# Designing a minibinder against a DUF5082 family protein

Our target is a DUF5082 family protein from Salipaludibacillus.

Target sequence: MITDVSSLNNQITNLRSSIYSMNQQVSLKTEEISRLKMALSDLNGYSSEFDSSKKLCLMPELTAKTWFGSLASKFQSFQSGDLQRGYLALSQNQLNNVIANVEEKISTLESSVNQLERNISSHNTRINQLTEQRNQELRRT

Starting binder: MSKKEKKKKAAKAKFEEEIKLFKKMEEFLREKRKEGGDDDDDEEIEKQLKELRKKIELVKDIVLEFL

Co-folded model of the target and the binder:
């Protein structure tokens, strides 16, 4: 099989076009990783704050001295039941699940960037090989 | 409705219900002060609950964005 300069140039051009596309993908994914890491920092801050504030749902304490007993009991049941239970479900189920989802998205994007960078490196190696072949072919003529 | 949209709608409803419960608690403390009139702690607790409720409202928007 005769490998000519035109065929080698076409292969190099195709590899360069693929590298350009992959570099664009790396840029977009890296920007998304940065935005997700900033959001994750904010979410972790809110998670910590919600944990430190959870007892606020139980304040104030009402006693028979300050309120009629059955009304105080109903209020205390509301505080410990609907209010605090719902609050904890938000912080422990909704917020923590989203934090885990964002962490997973970051990990997936980082893996994708690593694969793209390995592919770019492999393409550059192939371009160097093809360039040397082309230089050898040019010397024969 | 997609699974993702069902999860968003369910999460939104849970946040909105909790926000409603916080507003209910804030109103209760406001009414308690009108009847009793002598407990500055209740006013501070209402203020802290309102501030926490506003943070819950912000977190709702963030959670719905990333859910």
């Amino acid at each position: 099989m005769i490998t000519d300069v035109s065929s080698l140039n076409n292969q190099i051009t195709n590899l360069r076009s693929s590298i350009y596309s992959m570099n664009q993908q790396v840029s977009l994914k890296t920007e998304e990783i940065s935005r997700l890491k900033m959001a994750l920092s904010d979410l972790n801050g809110y998670s910590s704050e919600f944990d430190s504030s959870k007892k606020l749902c139980l304040m104030p304490e009402l006693t028979a001295k300050t309120w009629f007993g059955s009304l105080a009991s109903k209020f205390q049941s509301f505080q410990s039941g609907d209010l605090q239970r719902g609050y904890l479900a938000l912080s422990q189920n909704q917020l923590n699940n989203v934090i885990a989802n964002v962490e997973e998205k970051i990990s997936t994007l980082e893996s994708s960037v690593n694969q793209l960078e390995r592919n770019i490196s492999s393409h550059n190696t192939r371009i160097n090989q093809l360039t040397e072949q082309r230089n050898q072919e040019l010397r024969r003529t | 409705m997609s699974k993702k949209e069902k999860k968003k709608k369910a999460a939104k409803a849970k946040f909105e219900e909790e926000i409603k419960l916080f507003k209910k608690m804030e109103e209760f403390l406001r009414e308690k002060r009108k009847e009793g009139g002598d407990d500055d702690d209740d006013e501070e607790i209402e203020k802290q609950l309102k501030e926490l409720r506003k943070k819950i409202e912000l977190v709702k928007d963030i959670v719905l964005e990333f859910l």

Every structure we discuss, and every conclusion about binding, comes from computation rather than measurement.

## F15L

We begin with Phe15, on the binder's first helix, which rests against the target's Leu90 and Gln94. Here F15L lowers predicted binding. Leucine keeps Gln94 but loses Leu90, so the smaller side chain may leave that hydrophobic patch less well covered. The starting design remains our incumbent, the best so far.

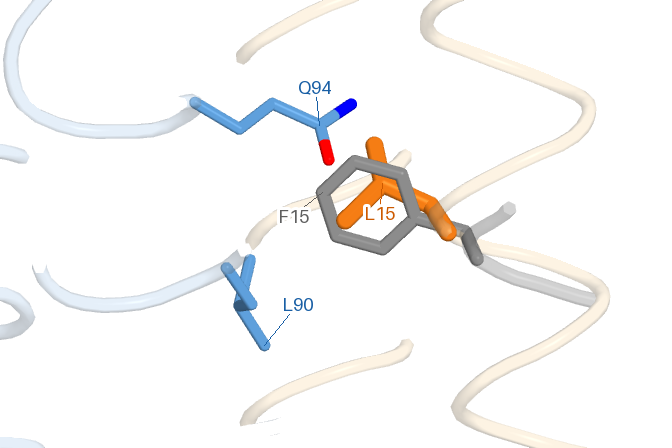
F15L beside target Leu90 and Gln94, with the old side chain in gray, the new one in orange and target residues in blue. Each close-up shows one of several predicted models, with close polar atoms joined by dashes; the discussion ignores those that don't recur across predictions.

## L58K

Leu58, on the binder's second helix, only grazes the target's Tyr46. Our model suggests that L58K enhances recognition of the target. The lysine also just brushes Tyr46, while the binder's Lys55 now settles against that ring. A charged residue may suit this peripheral spot, though the contacts explain little. This mutant becomes the incumbent.

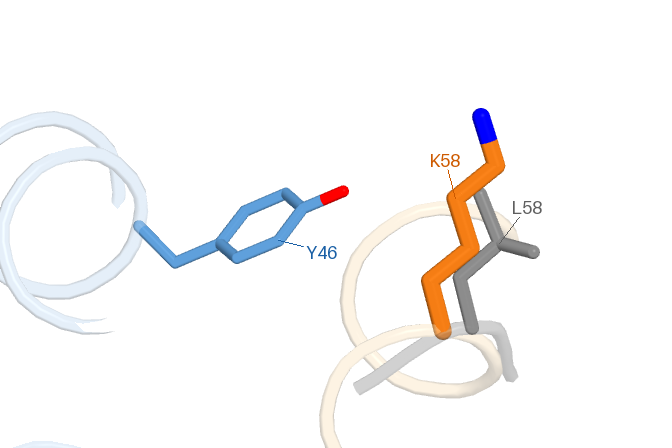
L58K with target Tyr46.

## G37V

Gly37 sits in the binder's loop and has no lasting contact with the target. The G37V change seems to do nothing for predicted binding. Valine reaches the target's Thr66 and Trp67, but the binder's Phe28 leaves Trp67, so gains and losses may cancel. We keep glycine.

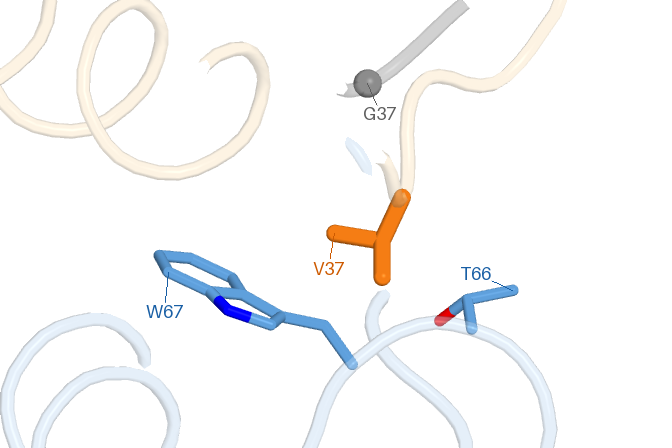
G37V with target Thr66 and Trp67.

## F15Y/L49P

In the incumbent, Phe15 touches the target's Leu90, and Leu49, on the second helix, touches its Leu56. With F15Y/L49P, the computed verdict is weaker binding. Tyrosine meets Leu90 and Gln94, while proline gives up Leu56 and only skims target Met59 and Pro60. Proline disrupts helices, making it the natural suspect, but the pair cannot prove that. We keep neither.

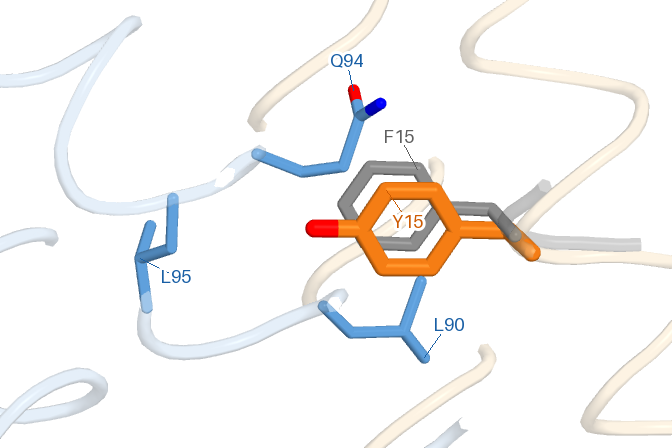
The F15Y substitution with target Leu90, Gln94 and Leu95.

## E51K/V59T

On the binder's second helix, Glu51 makes no regular target contact, while Val59 lies against the target's Tyr46 and Phe50. Carrying E51K/V59T, this mutant is probably a weaker binder than the incumbent. Lys51 stays clear of the target, and both Thr59 and the binder's Lys55 lose Tyr46. Either the charge reversal or the new hydroxyl could be responsible. The incumbent stands.

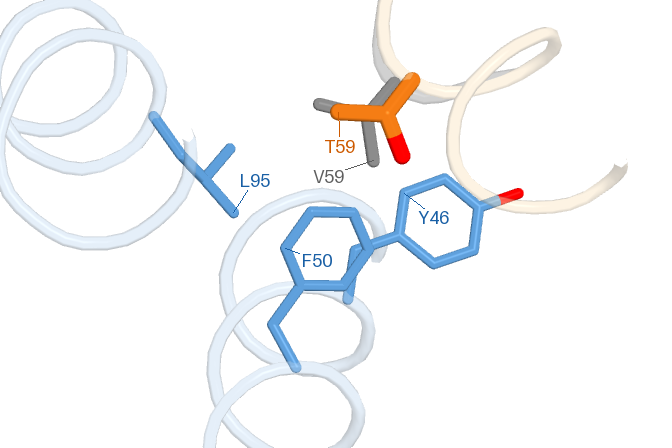
The V59T substitution with target Tyr46, Phe50 and Leu95.

## I56L/V59T

Now the same threonine comes with a substitution at the binder's Ile56, which contacts the target's Phe50 and Tyr87. Here I56L/V59T reduces predicted binding. Leu56 holds Phe50 but not Tyr87, and Thr59 trades Tyr46 for target Leu95. We discard both, and suspicion falls on the substitution these two mutants share.

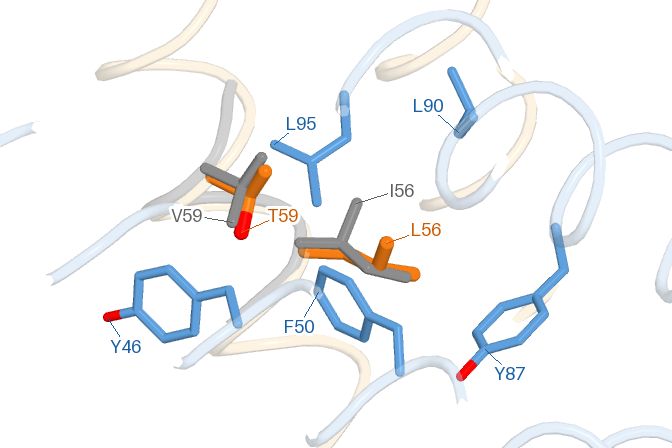
I56L/V59T with target Tyr46, Phe50, Tyr87, Leu90 and Leu95.

## V59T

What about replacing only Val59, the binder residue against the target's Tyr46 and Phe50? Our model suggests that V59T hinders recognition of the target. Again threonine touches Phe50 and Leu95 and loses Tyr46. It is nearly the shape of valine, so the likely cost is a hydroxyl in hydrophobic surroundings. That could account for both preceding results, and valine stays.

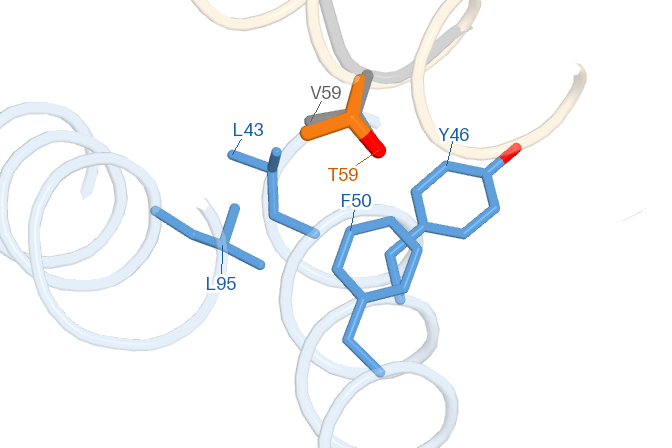
V59T with target Leu43, Tyr46, Phe50 and Leu95.

## A11M

Ala11, early in the binder's first helix, hardly reaches the target's Gln94. The A11M change seems to help predicted binding. Methionine makes firm contact with Gln94, and the binder's Lys55 picks up target Phe50. A long, flexible side chain plausibly spans a gap that alanine leaves open. This is our new incumbent.

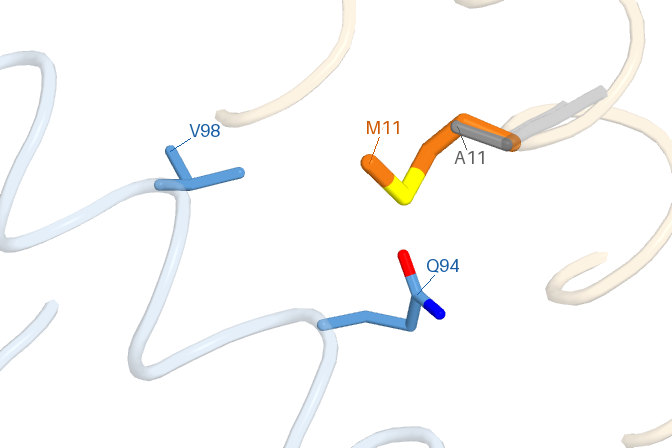
A11M with target Gln94 and Val98.

## L52W

The binder's Leu52 nestles among the target's Phe50, Ser53, Leu56 and Tyr87. For L52W, the prediction is much weaker binding than the incumbent's. Tryptophan keeps Phe50 and Ser53 and adds Glu49, but loses Leu56 and Tyr87. The binder's Lys55, Ile56 and Lys58 lose contacts too, suggesting that the ring is too bulky and unseats its neighbors. We keep leucine.

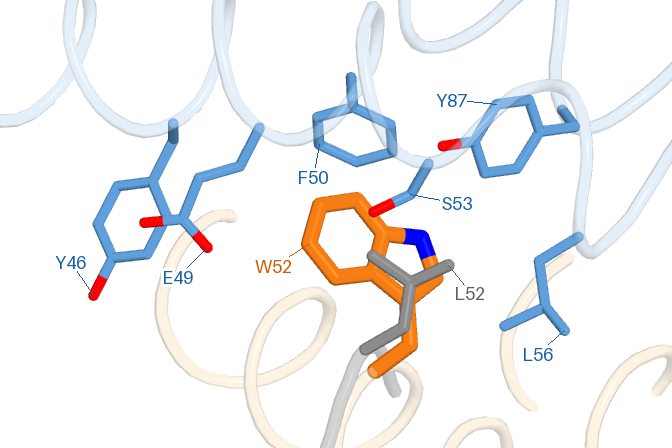
L52W with target Tyr46, Glu49, Phe50, Ser53, Leu56 and Tyr87.

## E18L/F22R

The binder's Glu18 lies along target Leu83, Gly86, Tyr87 and Leu90, and hydrogen-bonds to the Tyr87 backbone. One turn on, Phe22 touches the target's Cys57, Leu83 and Tyr87. Carrying E18L/F22R, the mutant is probably a far weaker binder. The model cannot place it reliably, so we have no new contacts to read. Burying arginine's charge could be costly, as could losing the hydrogen bond. Neither substitution survives.

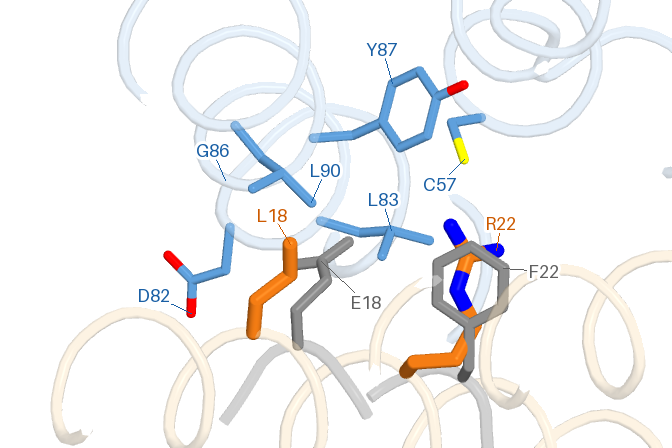
E18L/F22R with target Cys57, Leu83, Gly86, Tyr87 and Leu90.

## F22L/K55I

We return to the binder's Phe22, against target Cys57, Leu83 and Tyr87. Its partner this time is Lys55, which touches the target's Tyr46 and Phe50 and forms a salt bridge with Glu49. Here F22L/K55I sharply lowers predicted binding. Leu22 retains only a glancing contact with Leu83, and Ile55 keeps the same neighbors but cannot form the salt bridge. Either loss could matter, and we keep both original residues.

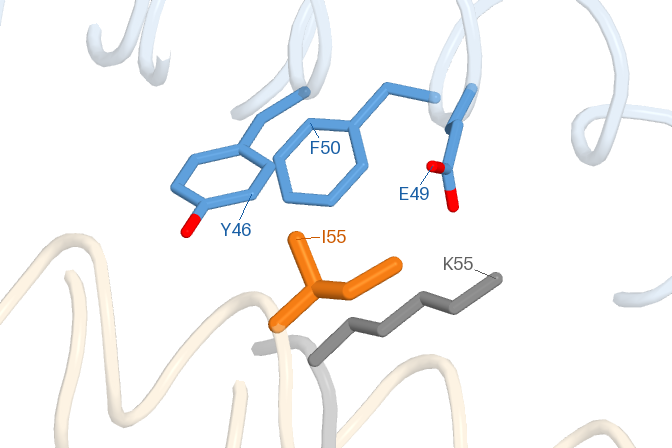
The K55I substitution with target Tyr46, Glu49 and Phe50.

## L29A/I62F

The binder's Leu29 contacts the target's Pro60, while Ile62, on the other helix, contacts target Leu43 and Tyr46. Our model suggests that L29A/I62F greatly hinders recognition. Alanine loses Pro60 and only brushes target Phe75. Phenylalanine adds target Ala39 and Asp42, yet the binder's Leu52 comes away from Phe50. A cavity at one site and crowding at the other are both plausible. The incumbent holds.

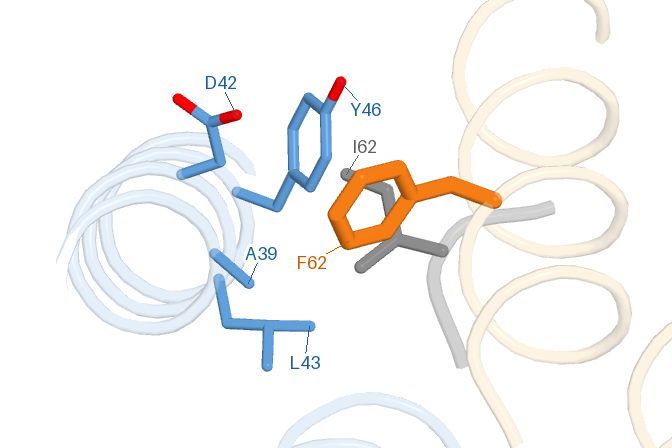
The I62F substitution with target Ala39, Asp42, Leu43 and Tyr46.

## F15L/M25F

The binder's Phe15 touches target Leu90, and its Met25 sits among target Phe75, Phe78, Gln79 and Leu83. The F15L/M25F change seems to help predicted binding. Leu15 makes only light contact with Leu90 and Gln94. Phe25 keeps Phe75, Phe78 and Leu83, while the binder's Phe28 gains target Lys74 and Phe78.

Since F15L alone hurt earlier, a better aromatic fit at position 25 is the tempting explanation. But the background has changed, and M25F is not tested alone. Both enter the incumbent.

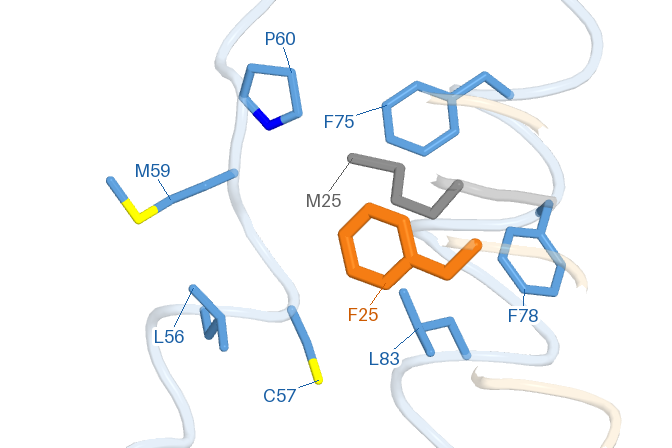
The M25F substitution with target Phe75, Phe78, Leu83 and nearby residues.

## E18Y/D42E

The binder's Glu18 now touches target Gly86 and Leu90, and its Asp42 sits at the fringe of target Pro60. With E18Y/D42E, computed binding comes out about unchanged. Tyrosine extends to the target's Ala89 and Gln94, and Glu42 closes in on Pro60. However, the binder's Lys32 loses Pro60 and its Glu35 loses a hydrogen bond to target Trp67, perhaps offsetting the gains. We adopt neither.

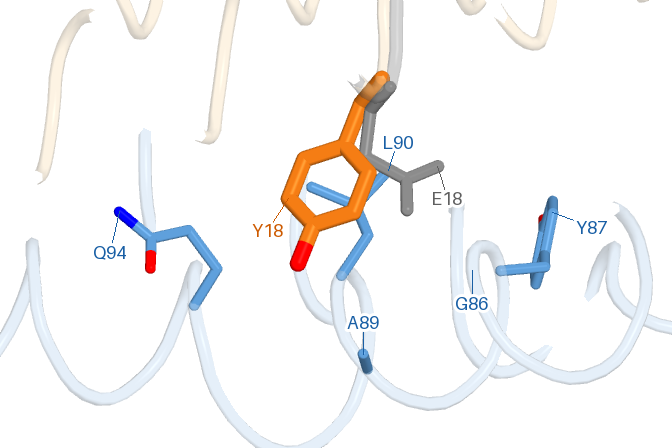
The E18Y substitution with target Gly86, Tyr87, Ala89, Leu90 and Gln94.

## E31M/E65W

The binder's Glu31 rests on target Leu71, and its Glu65 forms a salt bridge with target Arg35. Carrying E31M/E65W, the mutant probably binds much like the incumbent. Methionine keeps Leu71, while tryptophan finds no stable partner. That salt bridge may be worth little, unless the methionine compensates for it. Both glutamates stay.

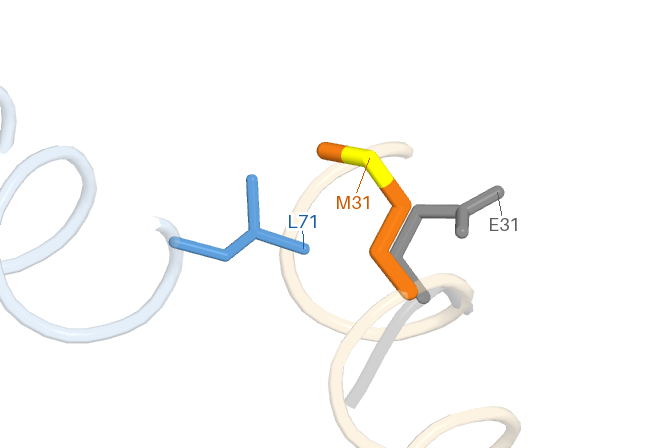
The E31M substitution with target Leu71.

## E35D

The binder's Glu35, late in the first helix, hydrogen-bonds to the target's Trp67 and touches its Leu71. Here E35D keeps predicted binding steady. Aspartate preserves the hydrogen bond and leans on Trp67 instead of Leu71, so either acid appears to serve. The incumbent is unchanged.

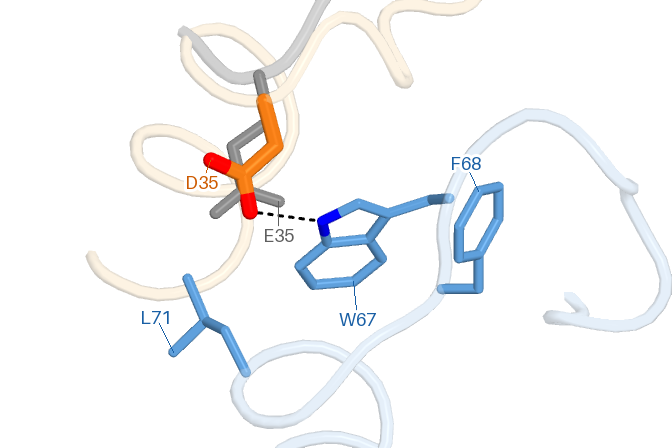
E35D with target Trp67, Phe68 and Leu71.

## E18K/I45L

The binder's Glu18 contacts target Gly86 and Leu90, and its Ile45 contacts target Leu56, Met59 and Pro60. Our model suggests that E18K/I45L enhances recognition of the target. Lysine keeps Gly86 and Leu90 and adds a hydrogen bond to Gln94, while Leu45 holds Leu56 and Met59 but releases Pro60. Lysine's long stem and polar tip may suit this mixed surface, though we cannot separate its effect from leucine's. Both are carried forward.

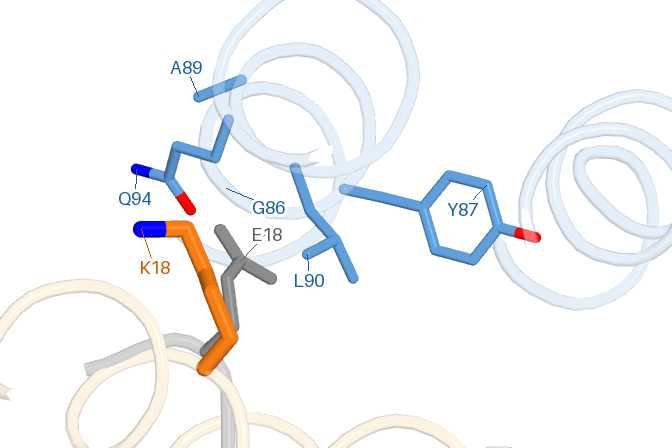
The E18K substitution with target Gly86, Tyr87, Ala89, Leu90 and Gln94.

## What this target wants from a binder

That last mutant is our best overall. It carries A11M/F15L/E18K/M25F/I45L/L58K, has a confidently modelled interface, and is predicted to bind far better than the starting design.

Final binder: MSKKEKKKKAMKAKLEEKIKLFKKFEEFLREKRKEGGDDDDDEELEKQLKELRKKIEKVKDIVLEFL

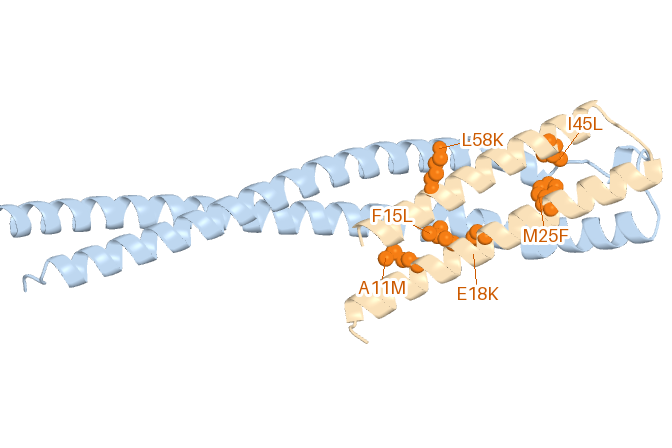
The final complex, with the target in pale blue, the binder in pale orange and the side chains that differ from the start as orange spheres.

The predictions favor two helices presenting well-fitted hydrophobic side chains. On the binder's first helix, Phe22 meets the target's Phe50 and Tyr87, while Phe25 and Phe28 cover its Phe75 and Phe78. On the second, they favor medium-sized aliphatic residues: Leu52, Ile56, Val59 and Ile62, facing the surface around target Leu43, Tyr46 and Phe50.

Around this core, they favor long side chains. The binder's Met11 reaches target Val98 and Asn101, Lys18 hydrogen-bonds to Gln94, Lys55 pairs with Glu49, and Lys58 lies by Tyr46. Binder positions 31, 35, 37, 42 and 65 appear more forgiving.

The clearest things to avoid are tryptophan at binder position 52 and threonine at 59. On evidence from pairs only, the predictions also discourage replacing Phe22 or Lys55, shrinking Leu29, enlarging Ile62, or putting proline at 49. They favor side chains that fit without costing their neighbors contact with the target.